Side chains at the interface of a minibinder and a YhcH/YjgK/YiaL family protein

A histidine sits in a loop of our target, a YhcH/YjgK/YiaL family protein from Trichococcus, offering both a ring to lean on and nitrogens for hydrogen bonding. The surrounding site mixes charged side chains with hydrophobic ones.

Target sequence: MIIDTLANMKFYKGLNGQLYKGLAFFRETDVASLPVGRYEIDGDAVFALVQEYETHLPEECHWEAHYTYTDIQYVVEGSETTEWNTLDGVVKTEDRPEDDVYFFDAEGDHFVLHAGQFAVFTPQDAHRPGVAVDGSVPIKKVVVKVAI

Starting minibinder, 83 residues: RAYRTAERYRAAAAEVERRALAERPDAVPAPPGSLLYTPLSPNALLFRYFMIDDDGQRWRARFVARFDEDGFTLEELDVRPLN

Here is the predicted structure of the unmutated complex.
Amino acid sequence: MIIDTLANMKFYKGLNGQLYKGLAFFRETDVASLPVGRYEIDGDAVFALVQEYETHLPEECHWEAHYTYTDIQYVVEGSETTEWNTLDGVVKTEDRPEDDVYFFDAEGDHFVLHAGQFAVFTPQDAHRPGVAVDGSVPIKKVVVKVAI
Amino acid sequence: RAYRTAERYRAAAAEVERRALAERPDAVPAPPGSLLYTPLSPNALLFRYFMIDDDGQRWRARFVARFDEDGFTLEELDVRPLN
């Protein structure tokens, strides 16, 4: 798991080239003006989903993990709480491998993602995104999926 | 392309709303926002749609939208009450 501001992206250039394409997309594209939808960066290996929604109570959000894709979750406008833990002791309550996702009940640490910040979640990271900070607010978020 | 992707997402979201409310004809869209979606695979989204009925019971409907060259399909996962 990584949390940082986009201004620090240069420190991740040597980590993984496909992941860095995702970070570069946020810098090189006016993502604030993109409509909701899917945008290809490198076919299905690296793609972006532009999202607009309102934040919700924790019990209305899912704890989830992925089998294949690494997430880069970047906040364009607004803020949300994201919860995180390792996969230790996780018991799947729902498994959808054809959709690269499974769900479970968990507890973990939380942090707020603010506009201009990103988090990286690999297949080893349990996460619950979309949680309200201080009541429900609108958010614009871009999730880049990276097949590593 | 970007504009076609956005159009398909809006169409899928509208159909999710229609089907969810048809399953619960006594319910209306619930505040704060009725719709969430989560990216799954390159061609799939999980939609969550929230409703509240006449008794004040909150409901969540879940659908998977799968997109192809010509449109989308929806798979209903569940419609269940929230505690």

None of these binders was made or assayed, so every structure and binding effect is a prediction. Each variant is built on, and compared with, the best design so far, called the parent. Mutations are always in the binder, and target residues are marked as such.

1. The R48T mutation is predicted to be neutral for binding. On binder strand 3, the arginine rests against target H62, and the much shorter threonine does too. This suggests that the contact needs neither length nor positive charge. The parent stays as it is.

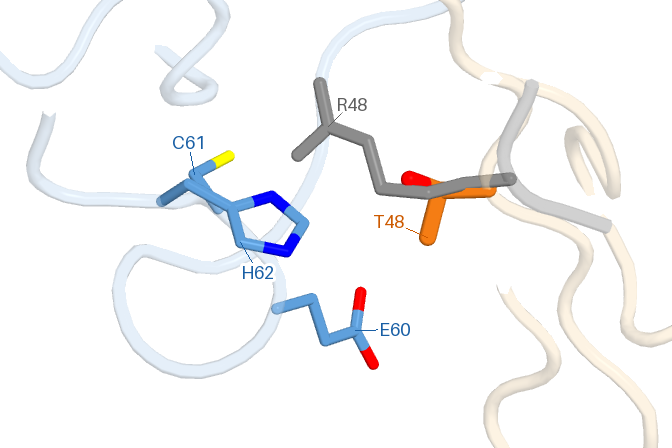
R48T beside target E60, C61 and H62, with the old side chain in gray, the new one in orange and target residues in blue. The close-ups each come from a single predicted structure, whose polar contacts are dashed; the discussion ignores those that don't recur across predictions.

2. Y9M seems, in the prediction, to hurt badly. The tyrosine on binder helix 1 lies over target V36 and G37, whereas the methionine variant cannot be placed reliably. A flat ring may cover this glycine-containing surface better than a flexible chain can. Y9 stays.

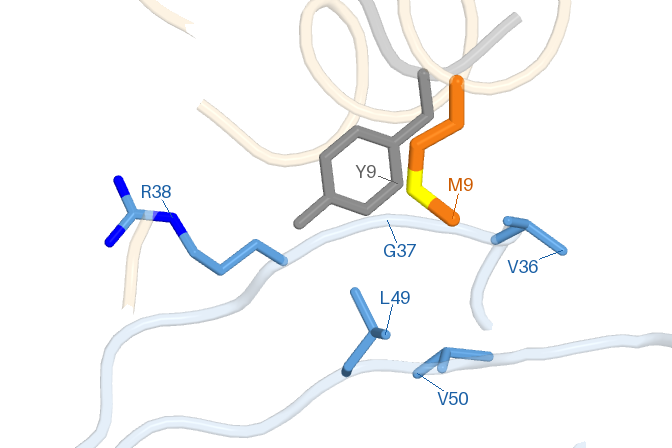
Y9M with target V36, G37, R38, L49 and V50.

3. The model says R62E greatly weakens the interface. R62, on binder strand 4, forms a salt bridge with target E94, and with glutamate no dependable binding mode emerges. The likely reason is that attraction turns into repulsion. The mutation is dropped.

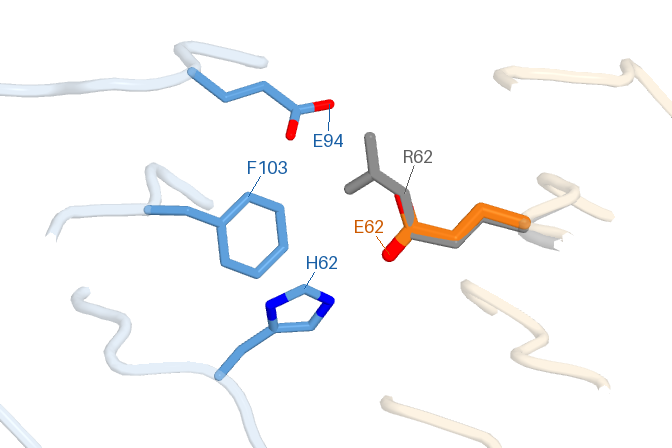
R62E, laid onto the parent's pose, with target H62, E94 and F103.

4. For R4I, the computed call is improved binding. The arginine, in the binder's N-terminal loop, has no lasting contact with the target. Isoleucine sits against target G37 and makes a backbone-to-backbone hydrogen bond with target R38. Elsewhere, binder R48 gains hydrogen bonds to target H62 and the target E60 backbone, while some packing is lost. A branched, uncharged residue plausibly favors an extended backbone beside the positive R38. This variant becomes the parent.

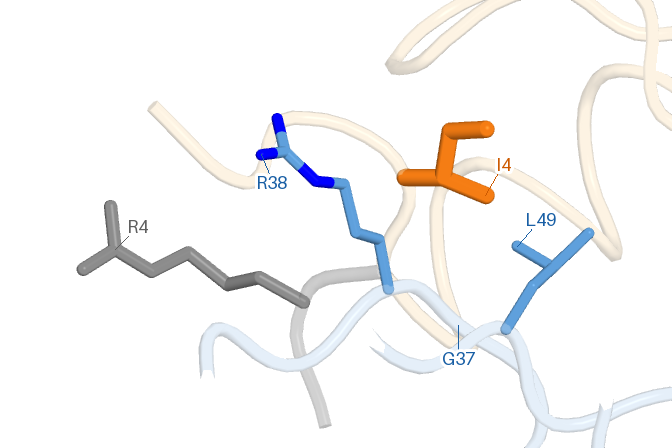
R4I, with the old binder laid onto the new pose, beside target G37, R38 and L49.

5. R62E, now on the new parent, is predicted to reduce affinity. This time the complex can be modelled, and the salt bridge to target E94 gives way to neighboring negative charges. The arginine's own closeness to positive target R96 is removed, but that apparently does not compensate. R62 is kept.

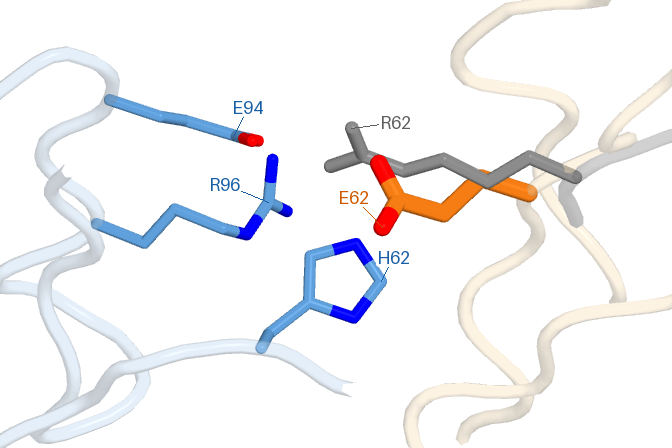
R62E among target H62, E94 and R96.

6. S41E gives a far worse predicted binder. The serine on binder strand 2 lies against target D99, and the glutamate variant has no trustworthy placement. A larger, negative side chain probably suffers both crowding and repulsion beside this aspartate. The parent is unchanged.

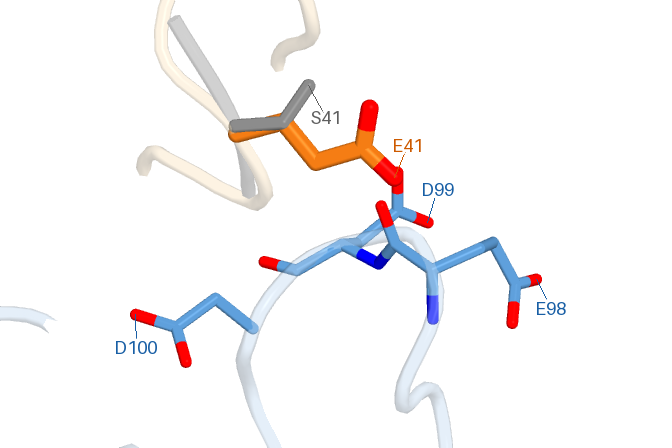
S41E, laid onto the parent's pose, with target E98, D99 and D100.

7. The I4V/F50D pair hurts predicted binding severely. In the parent, I4 meets target G37 and R38, while F50 on strand 3 covers target H56 and E60. The variant's contacts are too uncertain to read. Trading a ring for an acid beside target E60 looks costly, but the two mutations are not separated, and neither is kept.

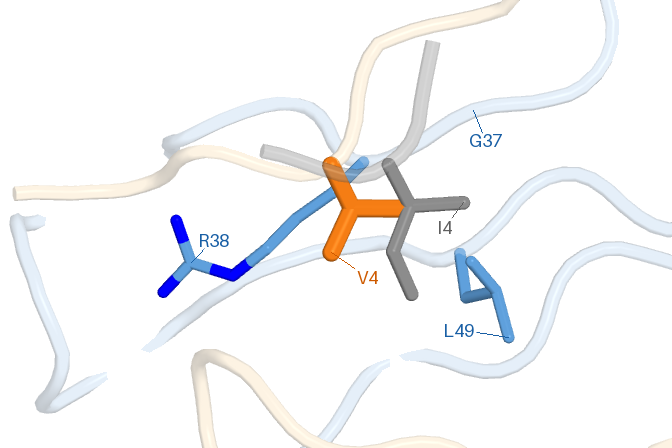
I4V with target G37, R38 and L49.

8. A2Y/R66Y appears to do great harm to modelled binding. Binder A2, in the N-terminal loop, touches target R38, and binder R66 on strand 4 pairs with target D99 while lying near target R96. The variant finds no convincing position on the target. Added bulk, the lost salt bridge or both could be responsible, and the pair is dropped.

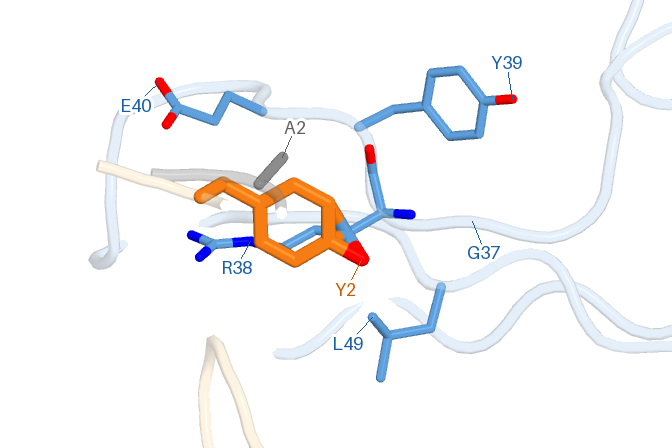
A2Y with target G37, R38, Y39, E40 and L49.

9. The model says R1D leaves the interface about as strong as before. The binder's first residue keeps its backbone hydrogen bond to target R38 and adds one to target E40, but also brings a negative charge near that glutamate. Gains and costs may cancel. The parent keeps R1.

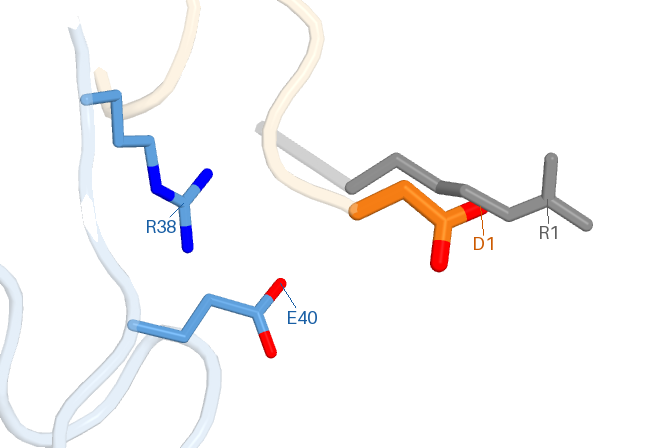
R1D beside target R38 and E40.

10. For G33L/Y37H, the computed call is much weaker binding. In the parent, the backbone of loop residue G33 hydrogen bonds to target H56, while Y37 on strand 2 leans on target Q51 and bonds to the backbone of target E52. With no reliable complex for the variant, this pair alone cannot show which mutation matters. Neither is carried forward.

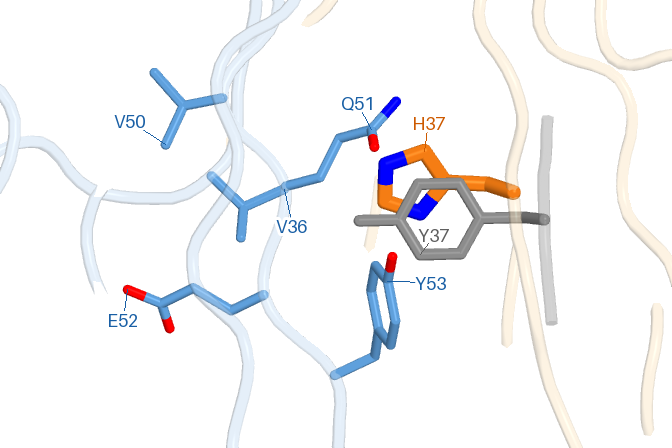
Y37H with target V36, V50, Q51, E52 and Y53.

11. S34V is predicted to reduce affinity. This binder loop serine only grazes target H56, and valine makes no consistent contact. The contacts do not explain the loss, although a branched residue might suit the loop's shape poorly. S34 stays.

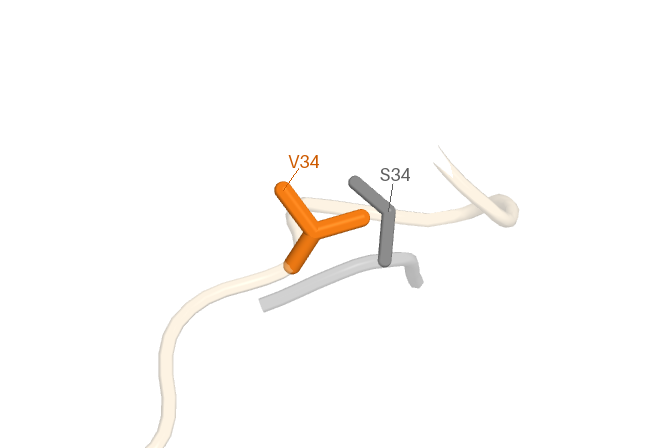
S34V, with no target residue close enough to be drawn.

12. S41G gives a better predicted binder. Where serine presses on target D99, glycine only brushes target F47, Y69 and D99. Binder I4 and P39 gain packing on target L49 and V143 respectively, and the binder A2 backbone bonds to target E40. Read alongside S41E, this suggests a tight spot where having no side chain lets the binder settle. S41G joins R4I in the parent.

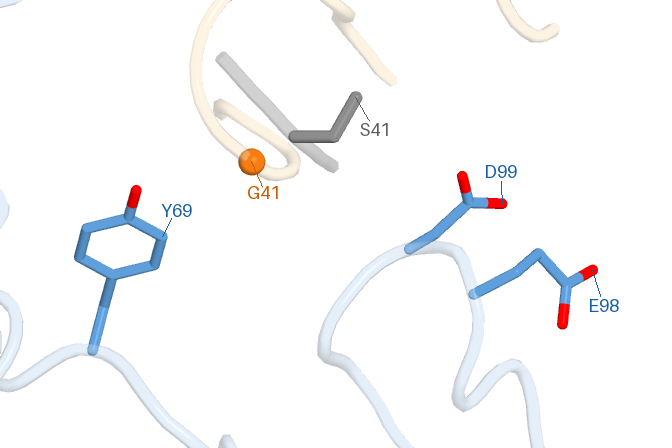
S41G with target Y69, E98 and D99.

13. The R48S mutation helps predicted binding. Serine gives up the arginine's hydrogen bonds to target H62 and the target E60 backbone, keeping only a light touch on the histidine. However, binder R62 now hydrogen bonds to target H62, and binder L36 reaches target C61. A small residue may make room for its neighbors. Threonine was merely neutral here, so the benefit may depend on the exact side chain or on the parent. R48S is carried forward.

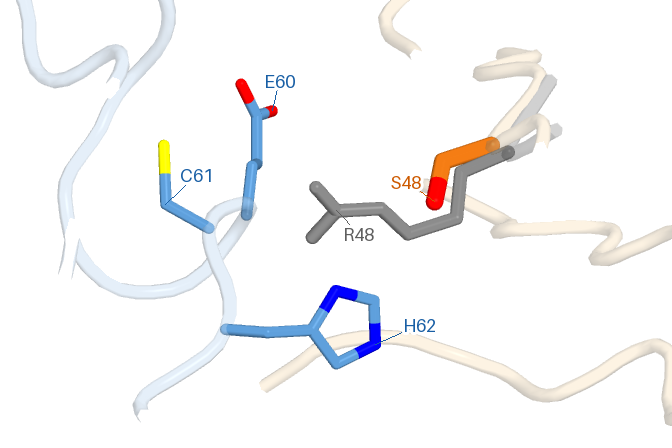
R48S beside target E60, C61 and H62.

14. G33L on its own seems to hurt predicted binding greatly. The glycine's backbone hydrogen bonds to target E54 and H56 are replaced by leucine packing against the same residues. Glycine probably allows a loop shape or a close approach that those bonds require. This mutation could also account for the earlier G33L/Y37H result, though the effect of Y37H remains unknown. G33 stays.

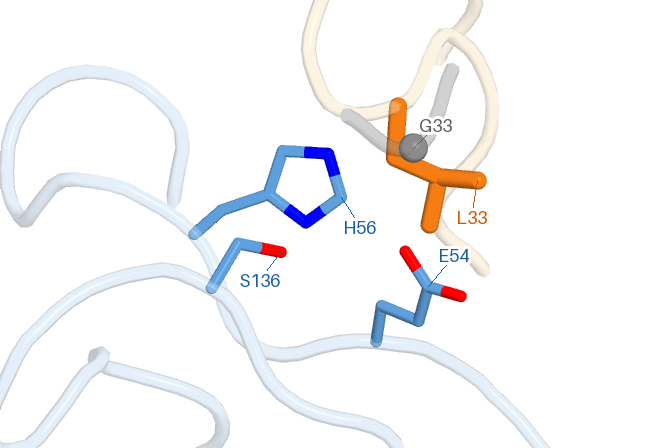
G33L with target E54, H56 and S136.

15. The model says T38Q/R62N weakens the interface. On binder strand 2, glutamine turns a faint contact with target E64 into a hydrogen bond. Asparagine at binder position 62, however, loses both the salt bridge to target E94 and the hydrogen bond to target H62. That loss would fit the R62E results, but T38Q may also contribute. Both are dropped.

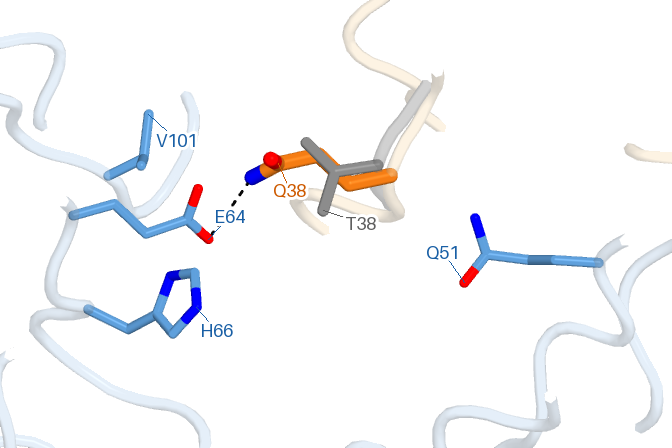
T38Q with target Q51, E64, H66 and V101.

16. For L45F, the computed call is weaker binding. On binder strand 3, leucine and phenylalanine both lie against target L49. With the ring present, binder I4 shifts from target L49 to target G37, and binder P39 from target K145 to target Q51. The extra bulk may fit less well, but these exchanges do not clearly explain the result. L45 is retained.

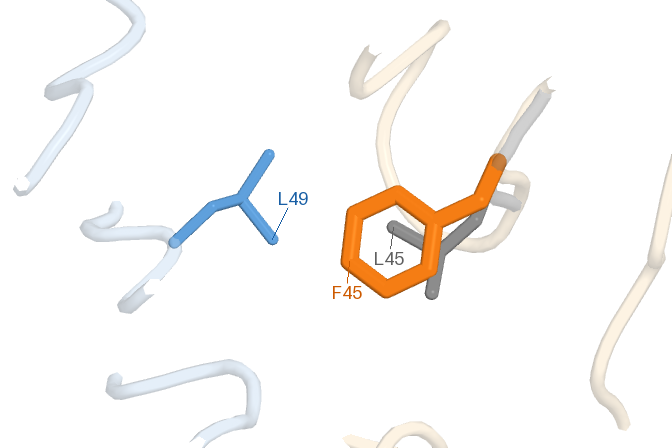
L45F beside target L49.

17. Y37P/R58K is predicted to enhance affinity greatly. On binder strand 2, proline keeps the contact with target Y53 but gives up the tyrosine's interactions with target Q51 and E52. On strand 4, lysine preserves the arginine's salt bridge to target E60. Nearby contacts shift much as they do with L45F, so they do not explain the gain. Proline may hold the backbone in a favorable shape, but neither mutation can be credited separately. Both are kept.

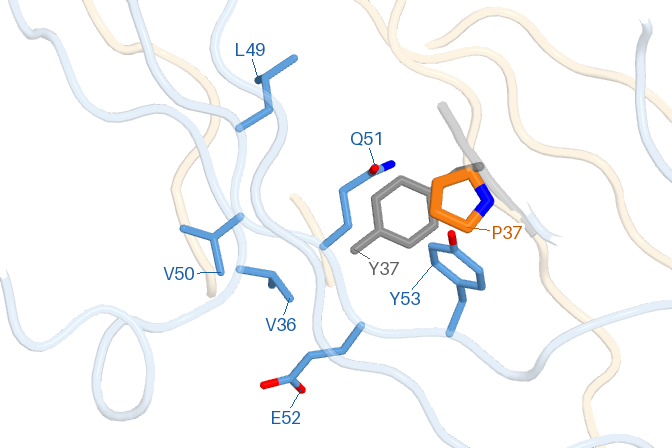
Y37P with target V36, L49, V50, Q51, E52 and Y53.

The best design overall is R4I/Y37P/S41G/R48S/R58K. It is predicted to bind far better than the starting design, and its interface is modelled with confidence.

Final sequence: RAYITAERYRAAAAEVERRALAERPDAVPAPPGSLLPTPLGPNALLFSYFMIDDDGQKWRARFVARFDEDGFTLEELDVRPLN

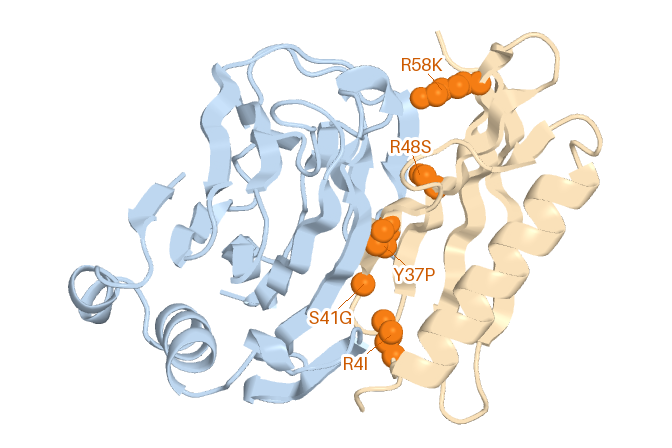
The final complex, with the target in pale blue, the binder in pale orange and side chains that differ from the start as orange spheres.

What does this target want from a binder? The predictions favor close backbone contact in several places. Isoleucine at binder position 4 pairs its backbone with target R38, glycine at 33 bonds to target H56, and glycine at 41 pairs with the backbone of target D99 in the final model. For packing, they favor tyrosine at binder position 9 over target V36, and leucine at 45 by target L49. The best design also holds F50 against target H56 and P37 against target Y53, although these positions were varied only in pairs.

Among the charges, the clearest preference is for arginine at binder position 62, facing target E94 and H62, with a small serine at 48. Binder K58, R66 and E75 add salt bridges to target E60, D99 and R96 respectively. The predictions disfavor glutamate at binder positions 41 and 62, methionine at 9, and added bulk at 33, 34 and 45.